# Designing a minibinder against an *Aedes albopictus* protein

The target is putative GATA zinc finger domain-containing protein 25 from *Aedes albopictus*.

Target sequence: MEEDNVNININDESVENPFARSGLARSPTEQNQQKQQQQREQQDREKELHEQQKREQEQCEQQQRGQSKVEAAKTVADELREFVDKRHNVHKDIKDLVTRIQGSLGSAIKDWRRLMQRAEAAESELAVTKNALAAAVLQQAKTGTAPGRGTNTDEPT

Starting binder: SKSDKDEIAKELEIMAKVVEKIAKLVLKQGKKFLKSGTKDDKKAFIFLKKIMLYAIEIAMDTNPKETKELKKLMKKLKKKV

Folding the sequences together gives this model.
Amino acid sequence: MEEDNVNININDESVENPFARSGLARSPTEQNQQKQQQQREQQDREKELHEQQKREQEQCEQQQRGQSKVEAAKTVADELREFVDKRHNVHKDIKDLVTRIQGSLGSAIKDWRRLMQRAEAAESELAVTKNALAAAVLQQAKTGTAPGRGTNTDEPT
Amino acid sequence: SKSDKDEIAKELEIMAKVVEKIAKLVLKQGKKFLKSGTKDDKKAFIFLKKIMLYAIEIAMDTNPKETKELKKLMKKLKKKV
Repeated sequence: MEEDNVNININDESVENPFARSGLARSPTEQNQQKQQQQREQQDREKELHEQQKREQEQCEQQQRGQSKVEAAKTVADELREFVDKRHNVHKDIKDLVTRIQGSLGSAIKDWRRLMQRAEAAESELAVTKNALAAAVLQQAKTGTAPGRGTNTDEPT
Repeated sequence: SKSDKDEIAKELEIMAKVVEKIAKLVLKQGKKFLKSGTKDDKKAFIFLKKIMLYAIEIAMDTNPKETKELKKLMKKLKKKV
């Protein structure tokens, strides 16, 4: 009727019911210590995740500030070009610098936005892969620990 | 992904060197125009100074391990130009 792999908590009276030997083999004090230890481990994992999220958030904010500087630099470069184009009495050395900025620095300013976006995408892809690997490791640990011993789960009825 | 990191780092380094080169040119020409430039020359140079300060800050943010020359150029731009 019911499929396997559904619940890990099935037991019997001869070997162990799902709660009998685990719960009965351990005193109430030992169960409380195990709960406290599990809570500490959960708190440690939450703290580690929170710290990781904090680092990612700080990195995102730093990239946003850098992108704002790129946009501001581009705006000023555009204003300079318009100013120089509308004026007759701008020295040729300044016009040469404007031309050089348009060729080399203007290109570099634009490309910084693309490079920062590529770096952000690579970091995001790495984070997704690390989370998937961590989840797979946790799932493997659960499967190896519980289901490997979980042939007992099929006994109980 | 290691190859992508190295490529991005190389491109950022090249861009920082371009910024460094142009900042030196702006400093050289800035002394000339602050002394003997027209009103329009001085105004255009204020735009150039702003662009260079932004570009230097971006270059330092993206290449934190080699910022000594960029910091020096930024200080010169703020004081002399």

All structures and outcomes here are computed predictions, and none has been tested by experiment.

## Variant 1: Ala44Leu/Leu48Ala/Lys50Arg

Ala44Leu/Leu48Ala/Lys50Arg is predicted to bind far worse than the starting design, which remains the incumbent, or best so far. All three changes lie in binder helix 2, and the variant cannot be placed reliably. Leu48 packs against target Leu80 and Ile101, whereas Ala44 and Lys50 only graze the target. Shrinking the leucine plausibly leaves a hydrophobic gap.

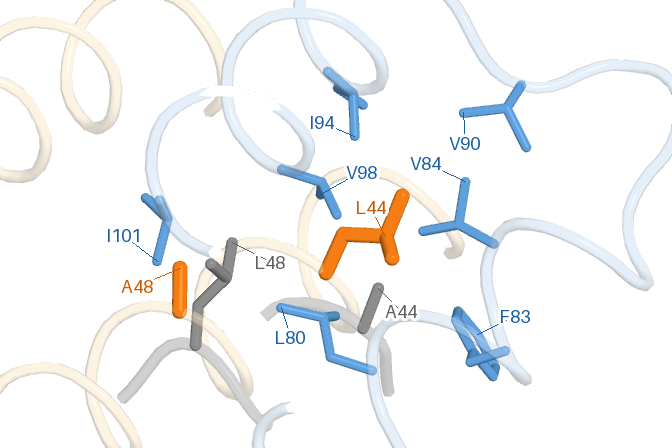
Ala44Leu and Leu48Ala near target Leu80, Phe83 and Ile101, with old side chains gray, new ones orange and target residues blue. Here and below, any dashes link polar atoms that lie close in one sampled model; some don't hold up in repeat predictions, and the text doesn't count them.

## Variant 2: Leu12Ala/Ile58Ser/Asp61Ser

Leu12Ala/Ile58Ser/Asp61Ser ranks far worse and is discarded. In the incumbent, Leu12 meets target Leu115, Ile58 rests on target Lys69, Val70 and Trp112, and Asp61 forms a salt bridge with that lysine. The replacements remove both nonpolar bulk and charge, which may explain why no dependable binding mode emerges.

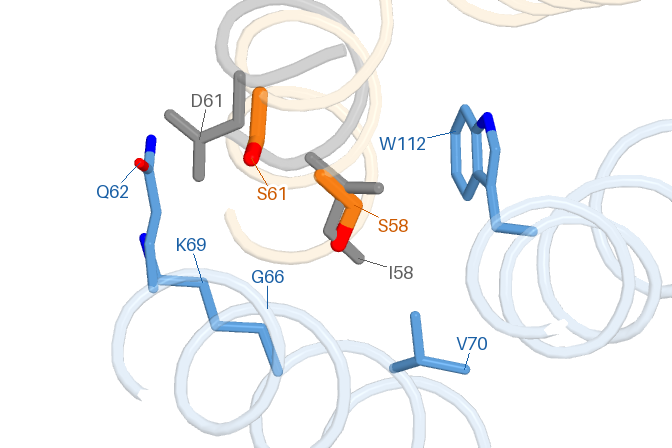
Ile58Ser and Asp61Ser, overlaid on the earlier design's pose, near target Lys69, Val70 and Trp112.

## Variant 3: Leu25Asp

Leu25Asp is predicted to be helpful and becomes the incumbent. The leucine, in helix 1, lies against target Arg100, while the aspartate forms a salt bridge with it. This lone change suggests that the arginine is better served by an opposite charge. Elsewhere, binder Thr62 gains a hydrogen bond to target Trp112.

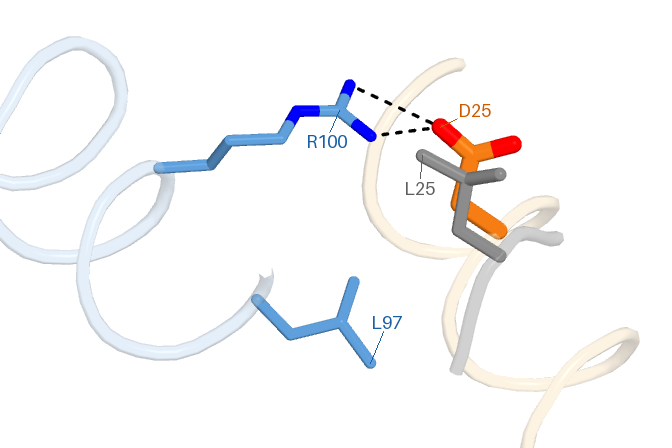
Leu25Asp beside target Leu97 and Arg100.

## Variant 4: Val26Ala/Ile51Asn/Ile58Asn

By the model, Val26Ala/Ile51Asn/Ile58Asn is far less likely to bind, and it is dropped. Its placement is uncertain. In the incumbent, Val26 covers target Leu97, Ile51 covers Val76, Ala77 and Leu80, and Ile58 reaches Val70 and Trp112. These nonpolar surfaces probably offer asparagine too little hydrogen bonding to repay its loss of water.

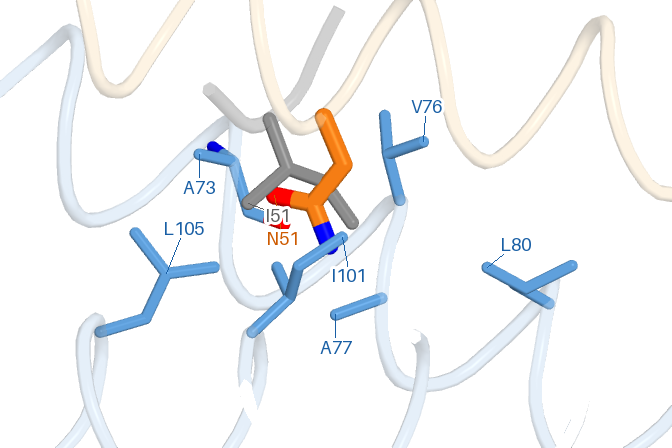
Ile51Asn near target Val76, Ala77 and Leu80.

## Variant 5: Asp40Gly/Glu57Asp

Asp40Gly/Glu57Asp is a poorer predicted binder, so the incumbent stands. Asp40 lies against target Phe83 and pairs with Arg87, but glycine only brushes the phenylalanine. Asp57 preserves the salt bridge to target Lys69. Lost contact at position 40, or glycine's flexibility in helix 2, is therefore the likelier cause.

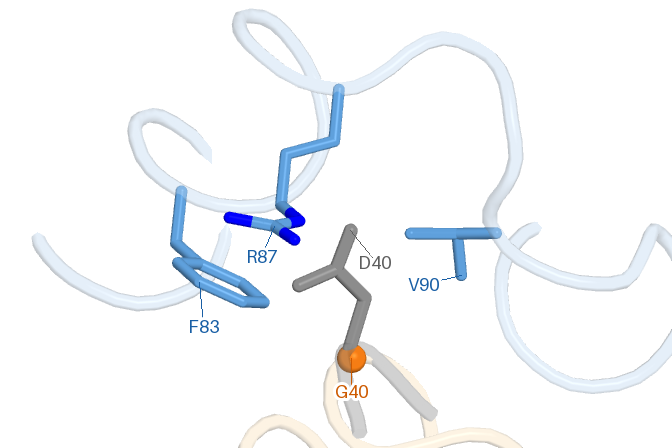
Asp40Gly near target Phe83 and Arg87.

## Variant 6: Leu12Phe/Lys50Glu/Ala55Gln

Leu12Phe/Lys50Glu/Ala55Gln ranks better, and all three changes are carried forward. Phe12 keeps the contact with target Leu115 and extends to Asp111. Glu50 gives up packing on target Val76, and Gln55 only skims Leu105, which the alanine sat against. The ring's broader surface may help, but its contribution is not isolated.

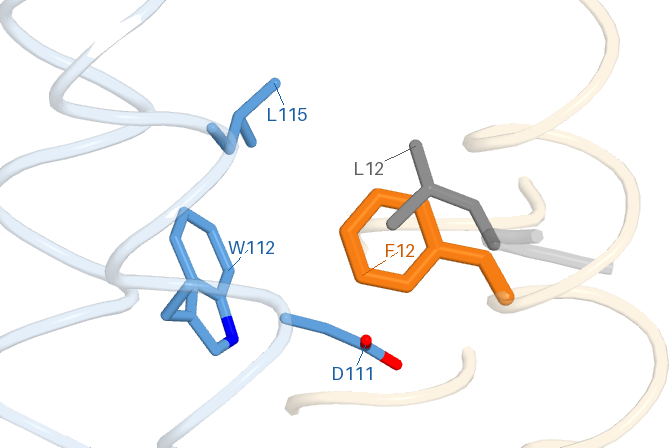
Leu12Phe near target Asp111, Trp112 and Leu115.

## Variant 7: Met52Tyr/Tyr54Gly

Met52Tyr/Tyr54Gly is predicted to be very harmful and is rejected. Tyr52 retains the methionine's contact with target Ile101, but Gly54 loses the packing on target Ala72 and Ala73. Small alanines leave room for a broad ring, so removing it probably uncovers this patch while also loosening helix 2.

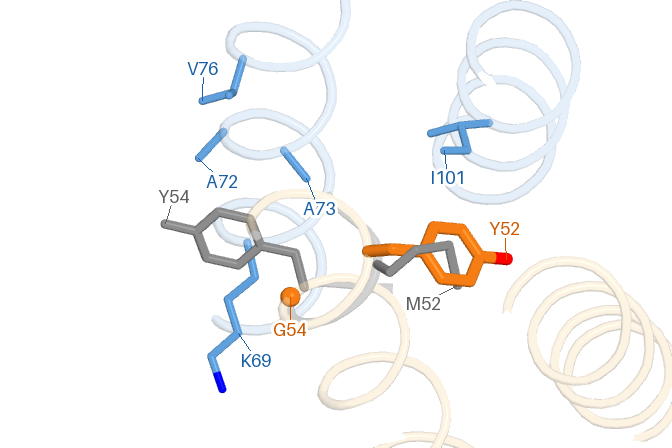
Met52Tyr and Tyr54Gly near target Ala72, Ala73 and Ile101.

## Variant 8: Ile8Phe

Ile8Phe ranks about level with the incumbent and is not kept. The phenylalanine packs against target Arg114, Leu115 and Arg118, which the isoleucine only grazes. This part of helix 1 evidently has room for a ring, but more contact does not guarantee a better prediction.

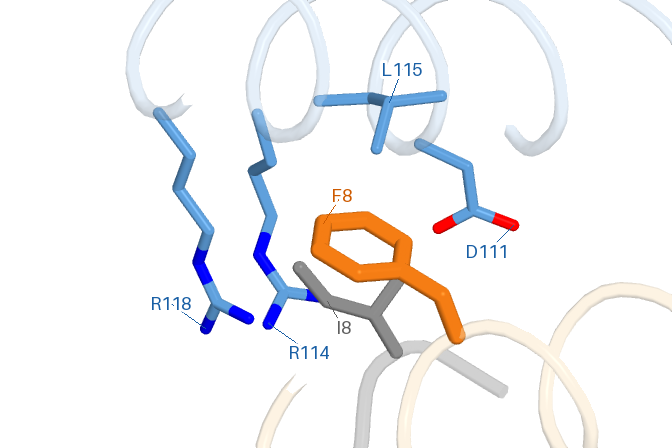
Ile8Phe beside target Arg114, Leu115 and Arg118.

## Variant 9: Phe12Tyr/Glu50Pro

Phe12Tyr/Glu50Pro is predicted to bind worse and is set aside. Tyr12 stays on target Leu115 but loses Asp111. Neither residue at position 50 touches the target consistently, although proline lacks the backbone hydrogen-bond donor that helix 2 needs. Either the added hydroxyl or helix strain could be responsible.

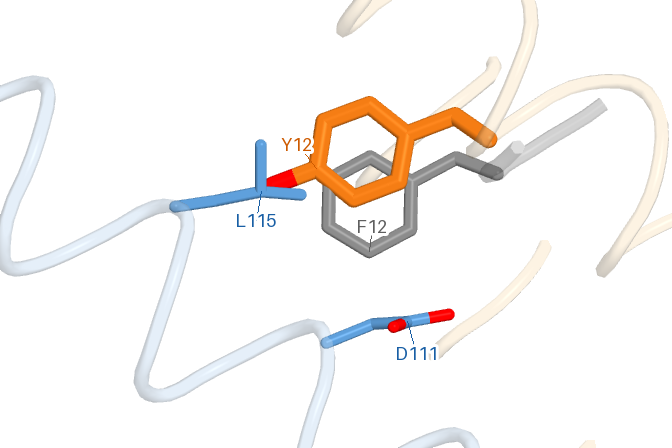
Phe12Tyr near target Asp111 and Leu115.

## Variant 10: Lys43Leu/Ala44Phe

Lys43Leu/Ala44Phe is predicted to be harmless but no improvement, leaving the incumbent in place. Phe44 extends the alanine's contact with target Phe83 to Val84, Arg87 and Val90. Meanwhile, position 43 loses Phe83 and binder Leu48 loses target Leu80, so gains and losses may cancel.

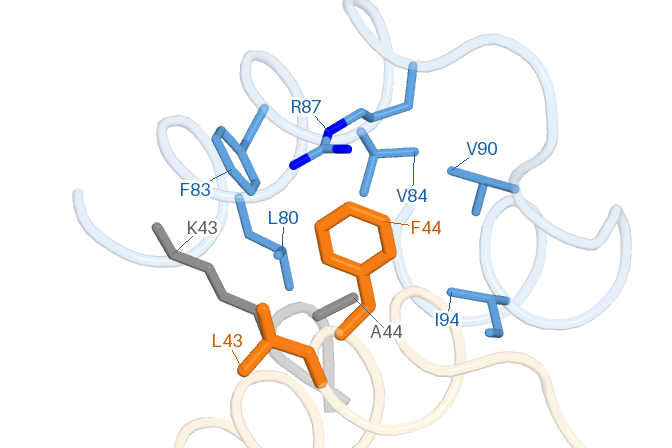
Lys43Leu and Ala44Phe near target Phe83, Val84, Arg87 and Val90.

## Variant 11: Glu11Lys/Val18Trp

Glu11Lys/Val18Trp ranks worse and is dropped. Glu11 forms a salt bridge with target Arg114 despite lying near the acidic Asp111. Lysine instead puts a positive charge beside that arginine. Trp18, like the valine, scarcely reaches target Ser104, making the charge reversal the more apparent liability.

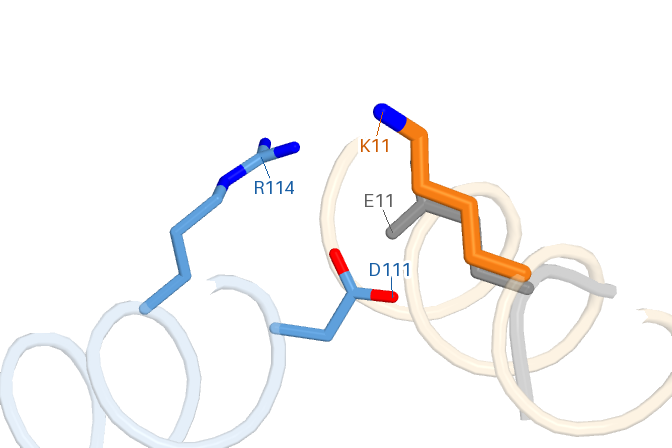
Glu11Lys near target Asp111 and Arg114.

## Variant 12: Asp40Tyr/Asp41Leu/Ile58Gln

Asp40Tyr/Asp41Leu/Ile58Gln is a much poorer predicted binder and is discarded. The model finds no convincing arrangement for it. In the incumbent, Asp40 pairs with target Arg87, Asp41 hydrogen-bonds to the backbone of His91, and Ile58 contacts Lys69 and Val70. Leucine's side chain cannot make that hydrogen bond, and glutamine adds polarity at a nonpolar site, so both ends of helix 2 may suffer.

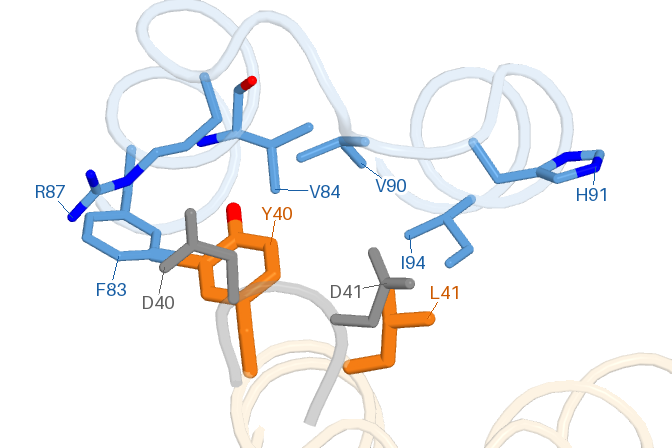
Asp40Tyr and Asp41Leu near target Phe83, Arg87, His91 and Ile94.

## Variant 13: Met15Ile/Ile22Asn/Phe47Met

Met15Ile/Ile22Asn/Phe47Met is more likely to bind, by the model, and takes over as incumbent. Asn22 keeps the packing on target Ile101 and adds hydrogen bonds to Arg100 and Ser104. Ile15 extends contact from target Ala108 to Ser107 and Asp111, while Met47 adds Glu79 to Leu80. Asparagine plausibly suits this site because it has polar partners, though the three changes share the credit.

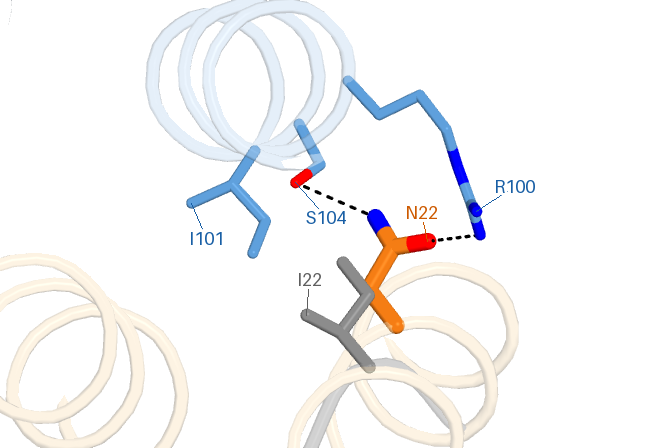
Ile22Asn near target Arg100, Ile101 and Ser104.

## Variant 14: Tyr54Gln

Tyr54Gln is predicted to be harmful, and the tyrosine stays. Glutamine touches target Ala73 but loses Ala72, and contacts along binder helix 1 rearrange. Glutamine is comfortable in helices, so this single change suggests that the ring's coverage of the alanines matters in itself.

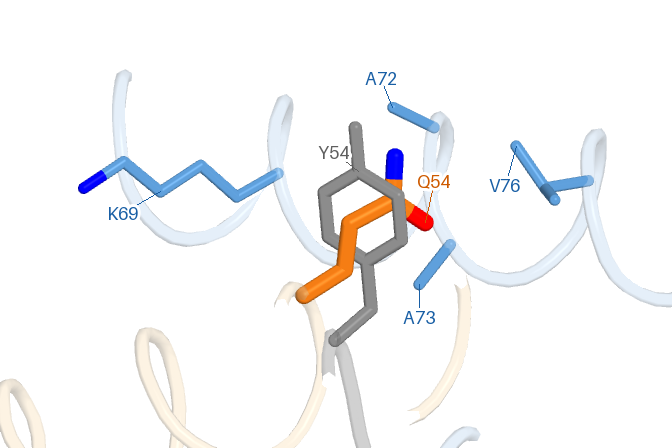
Tyr54Gln near target Ala72 and Ala73.

## Variant 15: Lys76Glu

Lys76Glu leaves predicted binding essentially unchanged and is not adopted. This binder position lies in helix 3, where neither side chain makes lasting contact with the target. Some contacts shift elsewhere, but the charge reversal appears too remote to matter.

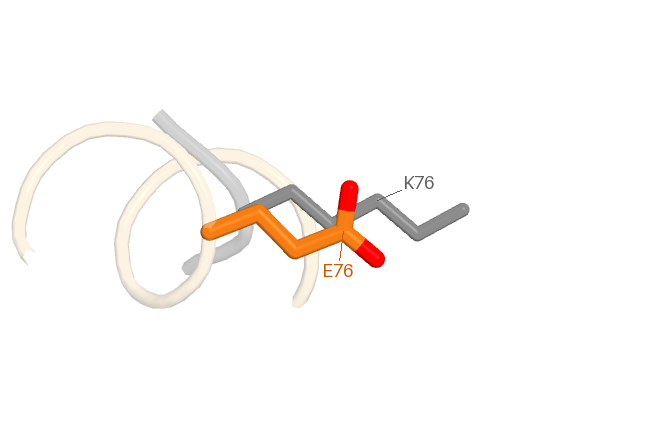
Lys76Glu, with no target residue close enough to be drawn.

## Variant 16: Glu11Val/Ala44Pro/Glu50Gly

Glu11Val/Ala44Pro/Glu50Gly ranks far worse, so the incumbent holds. The binder shifts on the target. Val11 trades the salt bridge with target Arg114 for packing on Trp112 and Leu115, position 44 moves from target Phe83 to Val90, and Gly50 loses Val76. Proline and glycine both disfavor helices, so a destabilized helix 2 may compound the lost charge pair.

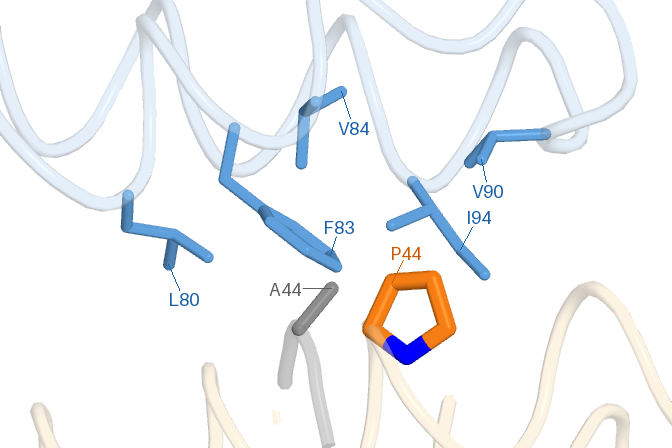
Ala44Pro near target Phe83 and Val90.

## Variant 17: Asp4Glu/Ile58Val

Asp4Glu/Ile58Val is predicted to bind better and becomes the incumbent. The longer Glu4 forms a salt bridge with target Arg118, where aspartate has no stable contact, and binder Glu11 now pairs with that arginine too. Val58 keeps target Trp112 and gains Lys69 while losing Val70 and Ala108. Unlike the polar replacements tried there, valine preserves a branched hydrophobic surface. Either change could supply the gain.

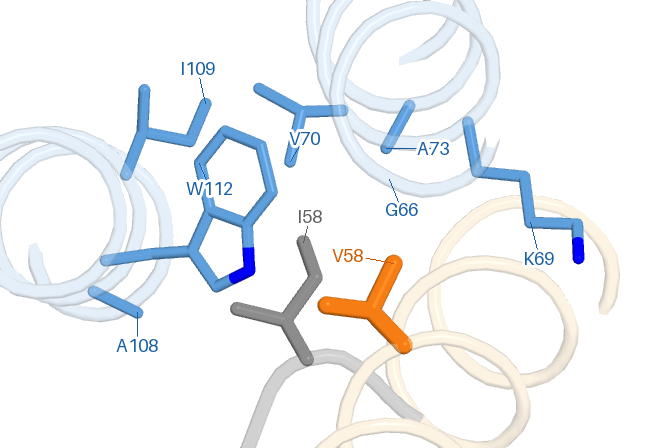
Ile58Val near target Lys69, Val70, Ala108 and Trp112.

## Variant 18: Ile8Ala/Phe12His/Glu57Gln

Ile8Ala/Phe12His/Glu57Gln is far less likely to bind, by the model, and is rejected. Ala8 loses the packing on target Arg118 and Ala119. His12 retains target Leu115 but not Trp112 or Met116, and neutral Gln57 touches Lys69 without a salt bridge. Binder Glu4 and Glu11 also lose their pairing with Arg118, suggesting that these salt bridges depend on the packing nearby.

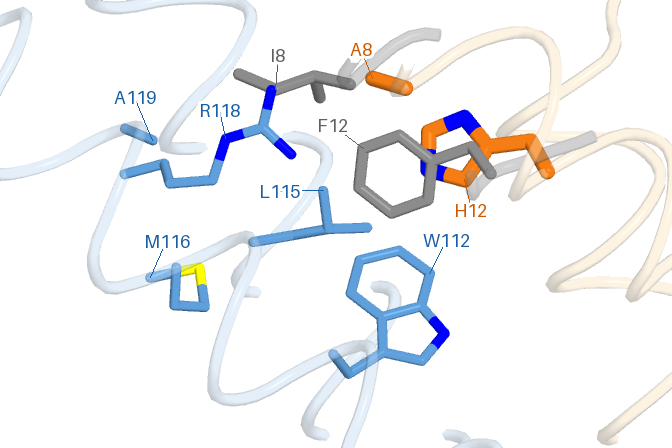
Ile8Ala and Phe12His near target Trp112, Leu115, Met116 and Arg118.

## Variant 19: Gln29Ile/Asp40Phe/Met47Tyr

Gln29Ile/Asp40Phe/Met47Tyr ranks about the same and is not retained. Ile29 extends contact from target Leu97 to Asp93 and Ile94, and Tyr47 adds target Phe83. Phe40 keeps the packing on target Phe83, Arg87 and Asn89 but forfeits a hydrogen bond to Asn89. The extra surface may merely offset that loss.

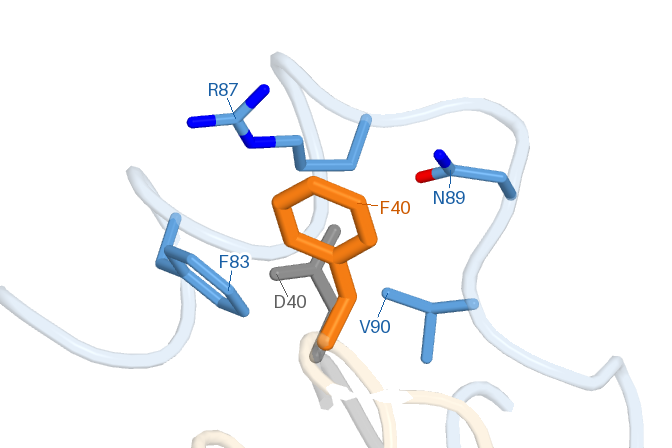
Asp40Phe near target Phe83, Arg87 and Asn89.

## The final design

The best design is variant 17, which also carries the changes from variants 3, 6 and 13. It ranks far better than the start, and its interface is predicted with confidence.

Final binder: SKSEKDEIAKEFEIIAKVVEKNAKDVLKQGKKFLKSGTKDDKKAFIMLKEIMLYQIEVAMDTNPKETKELKKLMKKLKKKV

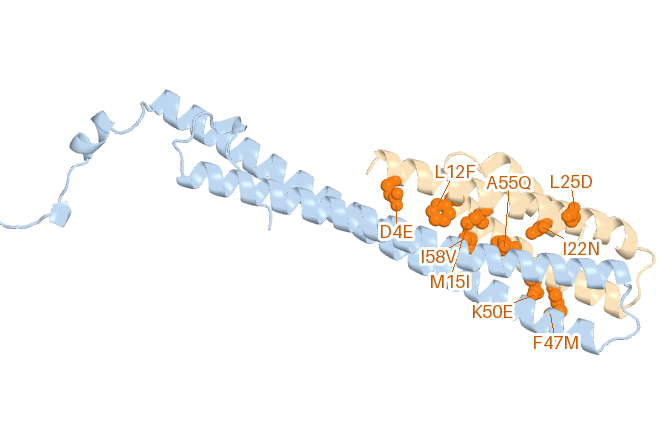
The final complex, with the target pale blue, the binder pale orange and side chains that differ from the start as orange spheres.

## What the target wants

The predictions favor hydrophobic packing along binder helix 2. Leu48 covers target Leu80, Leu97, Val98 and Ile101, Ile51 covers Val76 and Ala77, and Val58 meets Trp112. Position 54 prefers its aromatic ring over target Ala72 and Ala73. On helix 1, they favor a sizable nonpolar residue at 8 and phenylalanine at 12, beside target Trp112, Leu115 and Met116.

Around this packing, the favored polar residues have specific partners. Glu4 and Glu11 face target Arg118, with Glu11 also reaching Arg114. Asp25 pairs with target Arg100, Asn22 bonds to Arg100 and Ser104, Asp41 to the His91 backbone, and Glu57 pairs with Lys69. Single changes support Asp25 and Tyr54 directly, while the other preferences are mostly inferred from combinations.

The predictions argue against shrinking the hydrophobic anchors to alanine, making positions 51 or 58 polar, placing a positive charge at 11, and putting glycine or proline into helix 2. Extra bulk at 8, 40 or 44 can be tolerated, but shows no predicted benefit.